# Substitutions in a minibinder against a Chloroflexota CR-type domain

The surface this binder covers is a patch of short strands and loops on a CR-type domain-containing protein from Chloroflexota. The target sequence, possibly just one domain of that protein, is rich in cysteine, glycine and arginine. The binder is a helical miniprotein of 87 residues.

Target: MMMRKRCPYCRGRGIVLETEGATSVSESCPVCNRRGYNLVPGDARSCSLCGGSGRTGVAGSWKPCPDCGGIGSRW

Starting binder: SLEEKFEKAKDIFEEKFEEFIEQGIEDFMVAFILADDYAKEELEIKENEDPELAEEFDELIENHKPEFEKMFEKALKKFKLKKLLNN

Co-folded model of the target and the binder:
Amino acid sequence: MMMRKRCPYCRGRGIVLETEGATSVSESCPVCNRRGYNLVPGDARSCSLCGGSGRTGVAGSWKPCPDCGGIGSRW
Amino acid sequence: SLEEKFEKAKDIFEEKFEEFIEQGIEDFMVAFILADDYAKEELEIKENEDPELAEEFDELIENHKPEFEKMFEKALKKFKLKKLLNN
Repeated sequence: MMMRKRCPYCRGRGIVLETEGATSVSESCPVCNRRGYNLVPGDARSCSLCGGSGRTGVAGSWKPCPDCGGIGSRW
Repeated sequence: SLEEKFEKAKDIFEEKFEEFIEQGIEDFMVAFILADDYAKEELEIKENEDPELAEEFDELIENHKPEFEKMFEKALKKFKLKKLLNN
């Protein structure tokens, strides 16, 4: 059964920052497509690579975790 | 405690908004997203260690978004006035 789970990549906001040249702008979250959540099985496990955060990198330069695609869960 | 971390987060947001405004950021959503990421890091709120706290914190921040927006707009107006008087 699929459940709604807060998207960890955007912190449930549905938007993220993108840098375009010298400016930063808000854009739709590439993981959840502005929903703020993803559909995951009720028995999904936390992604071990990102620890459930859906993120790799450093503040200001986050990228979707390559292992879970940014969802933070694996099944 | 969640309440204690949220009170500290408000202080962090205020400090970061001032820093971001000095750097030329005038868009609330850009400043809000940056400040939120810094506050969560500063307060050591980690998804893998305490996922329930992380979720509750994110919900509290989002539920108080209008308050943070007023905080940002107040800081931005103050900065712009200060810049005009110092010219």

All structures and changes in binding described here are computed, and no experiment has checked them. Every substitution is in the binder, and each mutant is built on and compared with the best design so far, the incumbent. The first incumbent is the starting binder, which has no reliably modelled position on the target.

## Mutant 1

Q: What does V30->T + E59->D do?

A: It is inferior by the score. Position 30 in helix 2 gains a hydroxyl, and the acid at 59 in helix 3 shortens. Neither design docks reliably, so contacts cannot explain the difference.

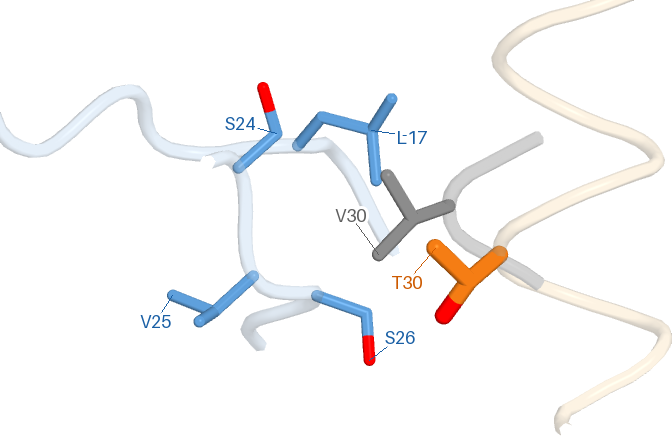
V30->T near target L17, S24, V25 and S26, with the old side chain gray, the new one orange and target residues blue. Only one of the repeated predictions is pictured each time, with dashes for its possible hydrogen bonds; the text goes by what most predictions agree on, which may be fewer bonds.

## Mutant 2

Q: How does I33->A + E59->D compare?

A: Predicted affinity falls. Alanine strips most of a hydrophobic side chain from helix 2, perhaps leaving less to bury, but the binding position remains uncertain.

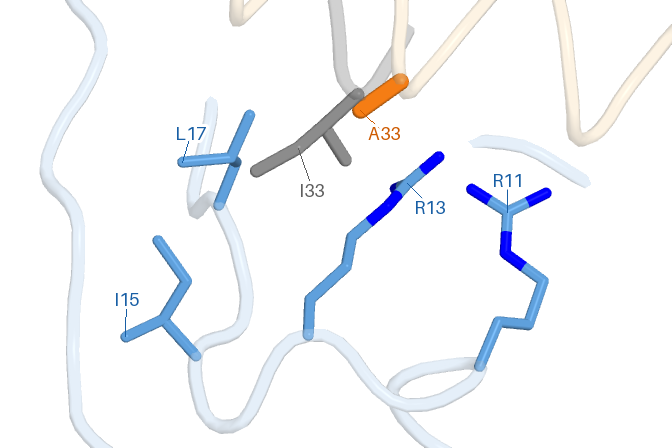
I33->A with target R11, R13, I15 and L17.

## Mutant 3

Q: What follows from E47->L + D58->R?

A: The pair is predicted to weaken binding. Acids in a loop and helix 3 disappear and a positive charge arrives. That may suit an arginine-rich target poorly, though there is no dependable complex to check.

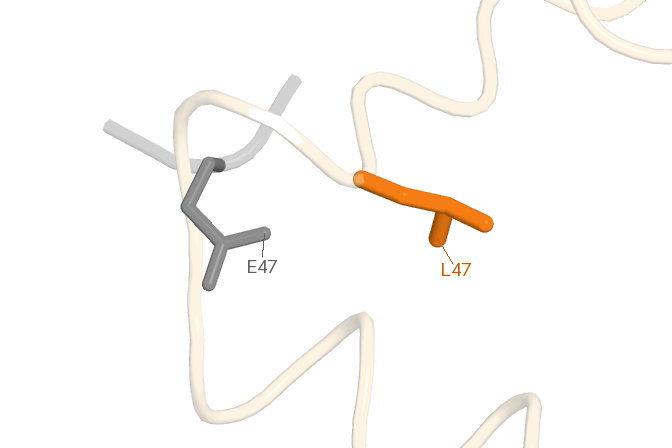
E47->L, with the old binder laid onto the new pose and no target residue near enough to draw.

## Mutant 4

Q: And D36->N + E47->R?

A: Predicted affinity is lower. An acid in helix 2 becomes neutral and the loop's charge reverses. Electrostatics is again a possible cause, with no trustworthy contacts to support it.

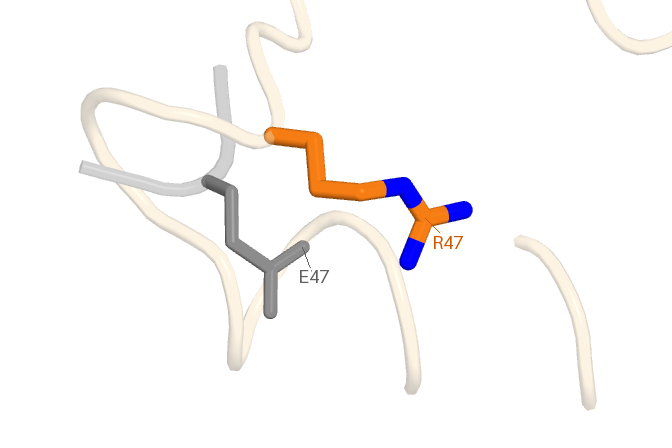
E47->R, with the old binder laid onto the new pose and no target residue within drawing range.

## Mutant 5

Q: Where does K40->N + E47->S lead?

A: This mutant is inferior by the score. Small polar groups replace opposite charges in helix 2 and the loop, and the binder still finds no definite site.

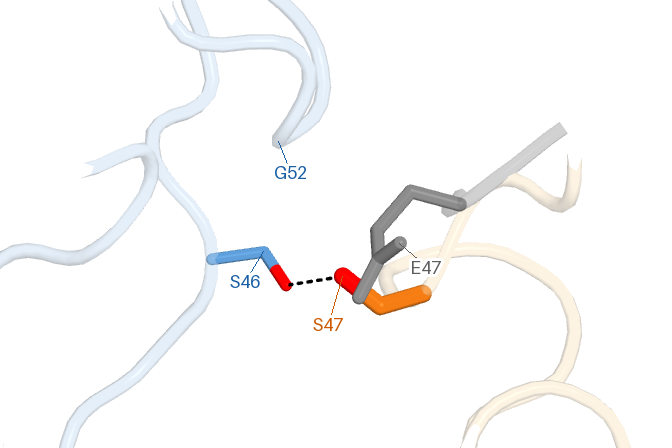
E47->S near target S46 and G52, with the old binder laid onto the new pose.

## Mutant 6

Q: What about K40->D + E55->Y?

A: It is predicted to diminish binding. Helix 2 trades a base for an acid, and helix 3 an acid for a ring. The binder is more negative yet still docks uncertainly, so net charge alone seems insufficient.

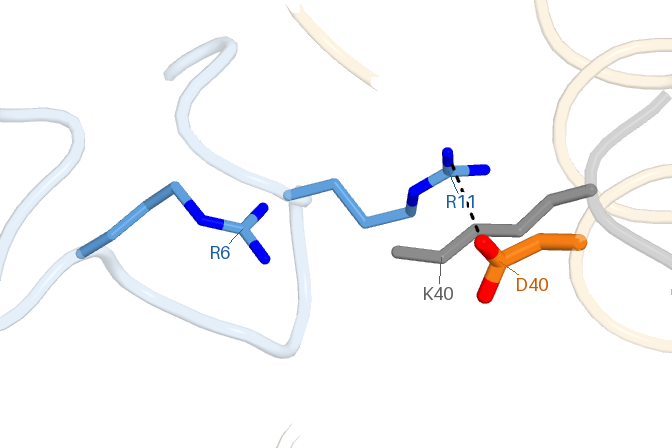
K40->D with target R6 and R11.

## Mutant 7

Q: How does A54->M + E55->V fare?

A: Predicted affinity falls. These neighbours in helix 3 become more hydrophobic, but no convincing interface forms to show why that costs.

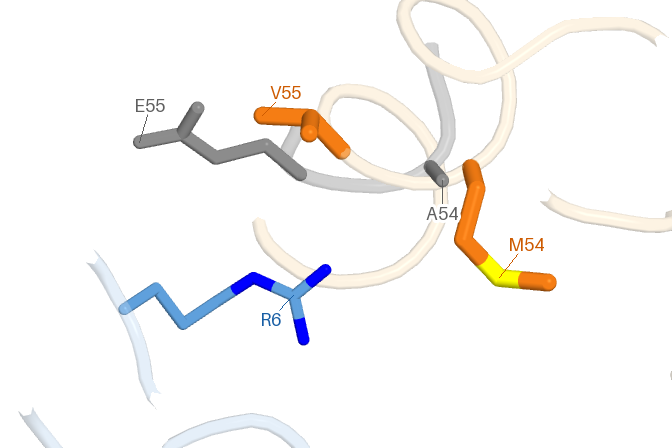
A54->M + E55->V with target R6.

## Mutant 8

Q: What is the effect of I33->L + D37->E?

A: The score rates it inferior. Both helix 2 substitutions keep their chemistry while altering branching or length. The docking is too uncertain to offer a reason.

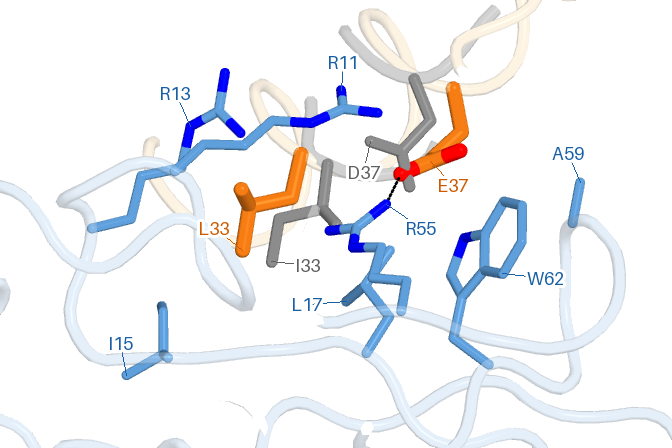
I33->L + D37->E with target R11, R13, I15, L17, R55, A59 and W62.

## Mutant 9

Q: What comes of V30->Y + D36->Q?

A: Binding is predicted to weaken. Helix 2 gains a bulky ring and loses an acid, and without a settled complex the two effects cannot be told apart.

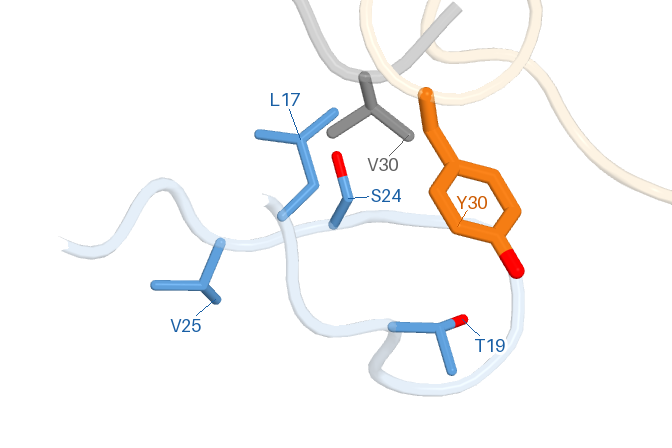
V30->Y with target L17, T19, S24 and V25.

## Mutant 10

Q: And V30->M + D37->S + E47->A?

A: Predicted affinity is lower. Helix 2 gets a longer hydrophobic side chain, while it and the loop each lose an acid. No reliable contacts emerge, and the starting binder remains the incumbent.

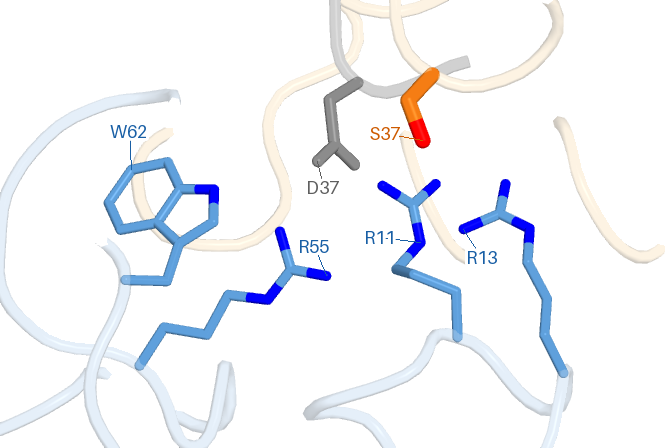
D37->S with target R11, R13, R55 and W62.

## Mutant 11

Q: What does K40->H + E62->F do?

A: It is predicted to boost binding greatly, and it becomes the incumbent. The binder now has a well-defined position. H40 in helix 2 hydrogen-bonds to target R11 and rests against it, while F62 in helix 3 lies against target R13.

Rings can pack along arginine's flat guanidinium group, and histidine, usually neutral, avoids the repulsion expected from lysine. Asparagine and aspartate at 40 also removed that positive charge, without benefit in their own pairings, so the rings may matter. Neither substitution is tested alone.

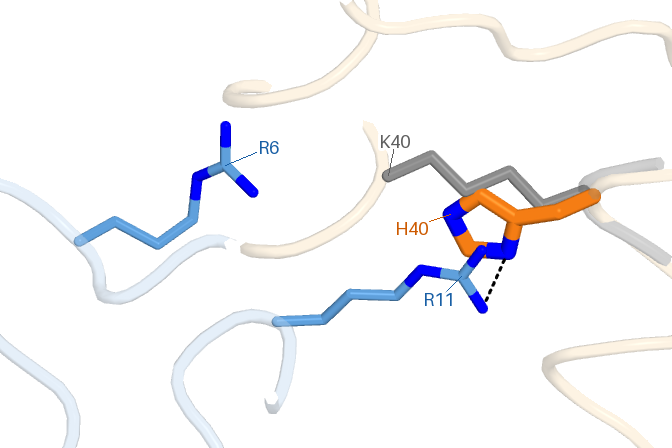
K40->H with target R6 and R11.

## Mutant 12

Q: How does D36->E + H40->F + E47->M compare?

A: Predicted affinity falls sharply, and the docking becomes uncertain again. In the incumbent, D36 forms salt bridges with target R11 and R13, and H40 hydrogen-bonds to R11. The binder's E47 pairs with target R6 and touches G52 and S53. Phenylalanine cannot make that hydrogen bond, methionine has no charge, and a longer acid may miss its partners. Any of these could contribute.

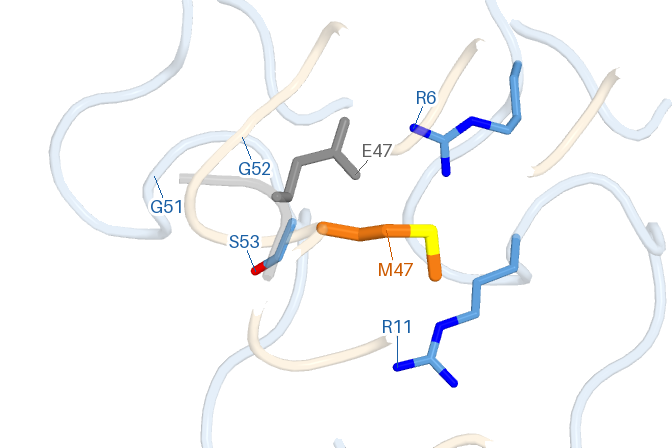
E47->M with target R6, R11, G51, G52 and S53, the mutant laid onto the earlier design's pose.

## Mutant 13

Q: What does V30->T + E59->D do on this incumbent?

A: It is far inferior by the score. V30 sits against target L17 and S24, whereas threonine keeps only L17. E59 has no lasting target contact, and D59 just grazes target R6. A hydroxyl beside leucine may be unfavorable, but these modest contact changes hardly explain so large a drop.

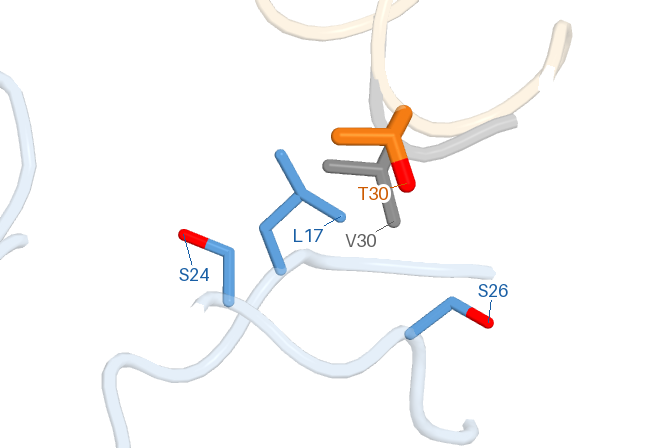
V30->T with target L17, S24 and S26.

## Mutant 14

Q: What follows from D27->E + E47->H?

A: Predicted affinity rises, and both loop substitutions are carried forward. Position 27 makes no consistent target contact in either form. H47 gives up the salt bridge to target R6 but extends its packing from G52 and S53 to G51. Glycines leave backbone exposed, which plausibly suits a flat ring.

Other contacts shift too. Binder M29 meets target R13, and binder D58 gains a salt bridge to target R11. Binder N48 loses its packing and backbone-to-backbone bond with target G51, forming a different hydrogen bond to that backbone, while binder E55 stops packing against target R6. The gain may reflect this whole adjustment.

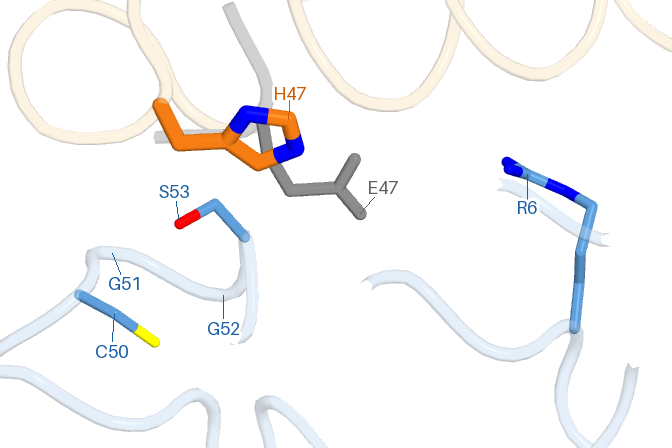
E47->H with target R6, C50, G51, G52 and S53.

## Mutant 15

Q: What about E3->M + F32->W + E59->D?

A: The trio is predicted to strengthen binding and becomes the incumbent. Position 3 in helix 1 has no steady contact before or after. W32 in helix 2 lies against target R13 as phenylalanine did, with a broader ring. Where E59 only brushes target R6, D59 forms a salt bridge, supplying the acid partner R6 lost with E47.

The credit cannot be divided. E59->D also appears in three inferior mutants, so its value may depend on its surroundings, or its companions there may outweigh it.

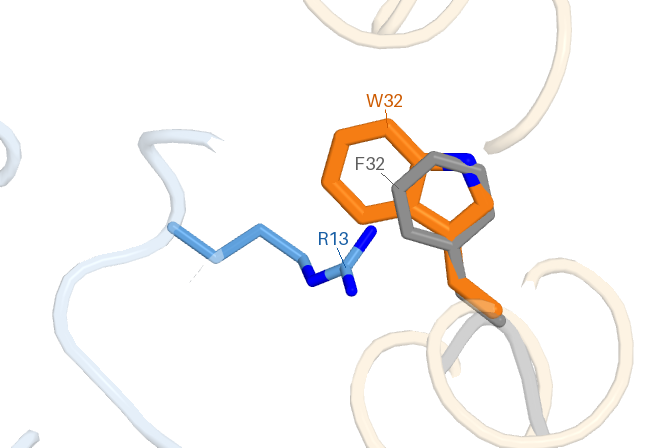
F32->W with target R13.

## Mutant 16

Q: How does D37->S + E55->R + D58->F fare?

A: Predicted affinity is much lower, and no reliable complex remains. The incumbent's D37 forms salt bridges with target R11 and R55, touches target A59 and W62, and hydrogen-bonds to that tryptophan. Binder D58 packs and pairs with target R11, and the backbone of binder E55 hydrogen-bonds to target R6. Removing three acids and adding an arginine probably costs attraction and introduces repulsion.

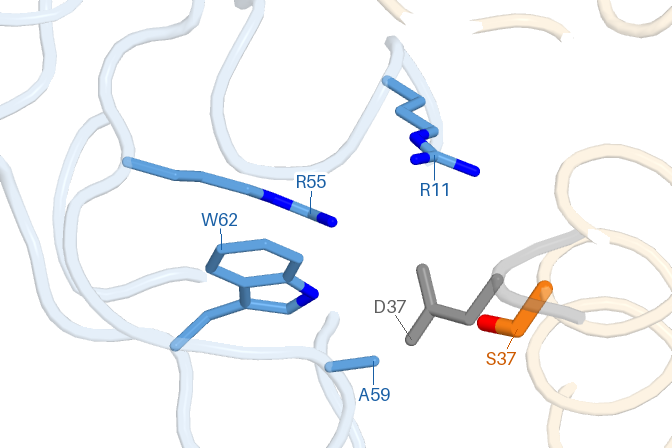
D37->S with target R11, R55, A59 and W62.

## Mutant 17

Q: And I33->W + F62->W?

A: This is predicted to diminish binding severely, leaving the binder's position uncertain. In the incumbent, I33 nestles against target R13, I15 and L17, and F62 now rests on target R6 and G12. Tryptophan may be too large for one or both sites.

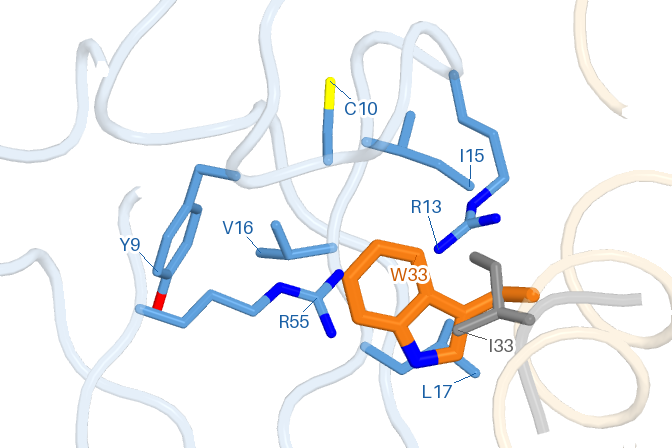
I33->W with target Y9, C10, R13, I15, V16, L17 and R55.

## Mutant 18

Q: What comes of L34->S + D37->L?

A: The mutant is far inferior by the score and no longer docks convincingly. In helix 2, serine replaces a leucine that touches target L17, while leucine replaces the acid bridging target R11 and R55. Each site presumably receives the wrong polarity for its neighbours.

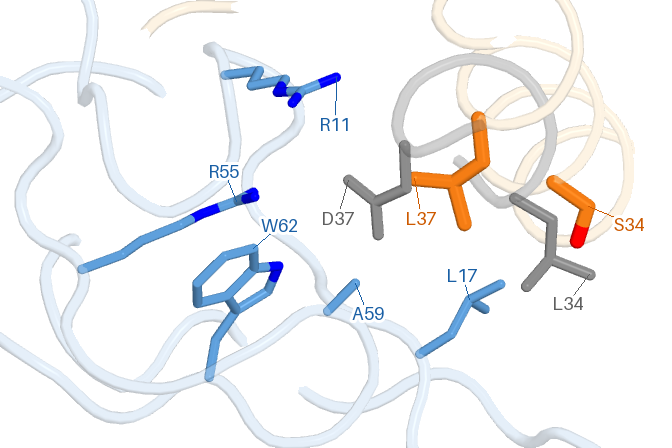
L34->S + D37->L with target R11, L17, R55, A59 and W62.

## Mutant 19

Q: What is the effect of I33->V + F62->T?

A: Predicted affinity falls steeply. V33 keeps target R13 and L17 but no longer reaches I15. T62 exchanges the ring's packing on target R6 and G12 for hydrogen bonds to R6 and the backbone of R11. Binder M29 also loses target R13, and binder D37 stops packing against target A59 and W62. The new hydrogen bonds apparently do not repay the lost packing.

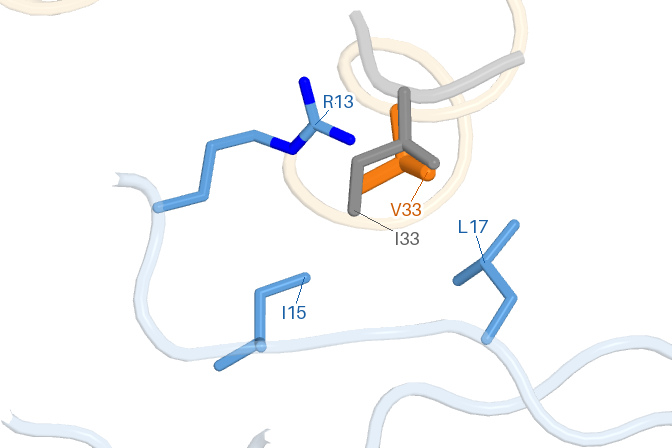
I33->V with target R13, I15 and L17.

## What this target wants

The best design overall is mutant 15, with far higher predicted affinity than the start and a confidently modelled interface. It carries E3->M + D27->E + F32->W + K40->H + E47->H + E59->D + E62->F.

Final binder: SLMEKFEKAKDIFEEKFEEFIEQGIEEFMVAWILADDYAHEELEIKHNEDPELAEEFDDLIFNHKPEFEKMFEKALKKFKLKKLLNN

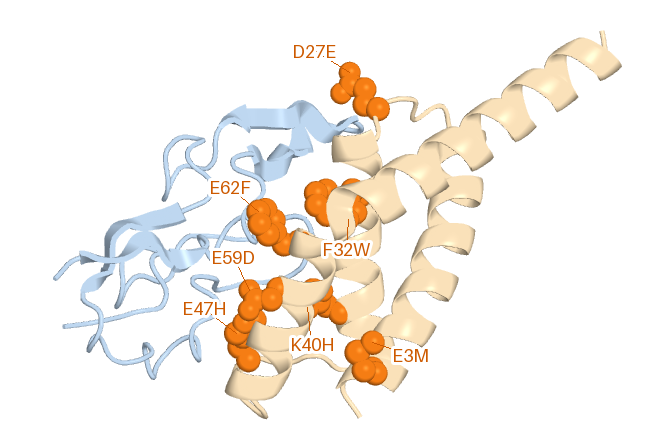
The whole final complex, with the target pale blue, the binder pale orange and side chains that differ from the start as orange spheres.

The predictions favor acids facing the target's arginines: binder D36 against R11 and R13, D37 against R11 and R55, D58 against R11, and D59 against R6. They also favor rings along those arginines, with binder W32 on R13, F62 on R6 and G12, and H40 both packing and hydrogen-bonding at R11. In the binder's loop, H47 and N48 suit the target's glycine-rich stretch around G51.

Target I15 and L17 are best met in these models by medium-sized hydrophobic side chains, supplied by binder M29, V30, I33 and L34. Isoleucine is preferred at 33, where smaller, larger and differently branched replacements all belong to inferior mutants.

Since substitutions always come in groups, each single-position preference is an inference. Taken together, the predictions argue against removing the acids at binder positions 36, 37 and 58, adding arginine to the binding face, making 30 or 34 polar, or replacing F62 with a bulkier ring or a small polar group.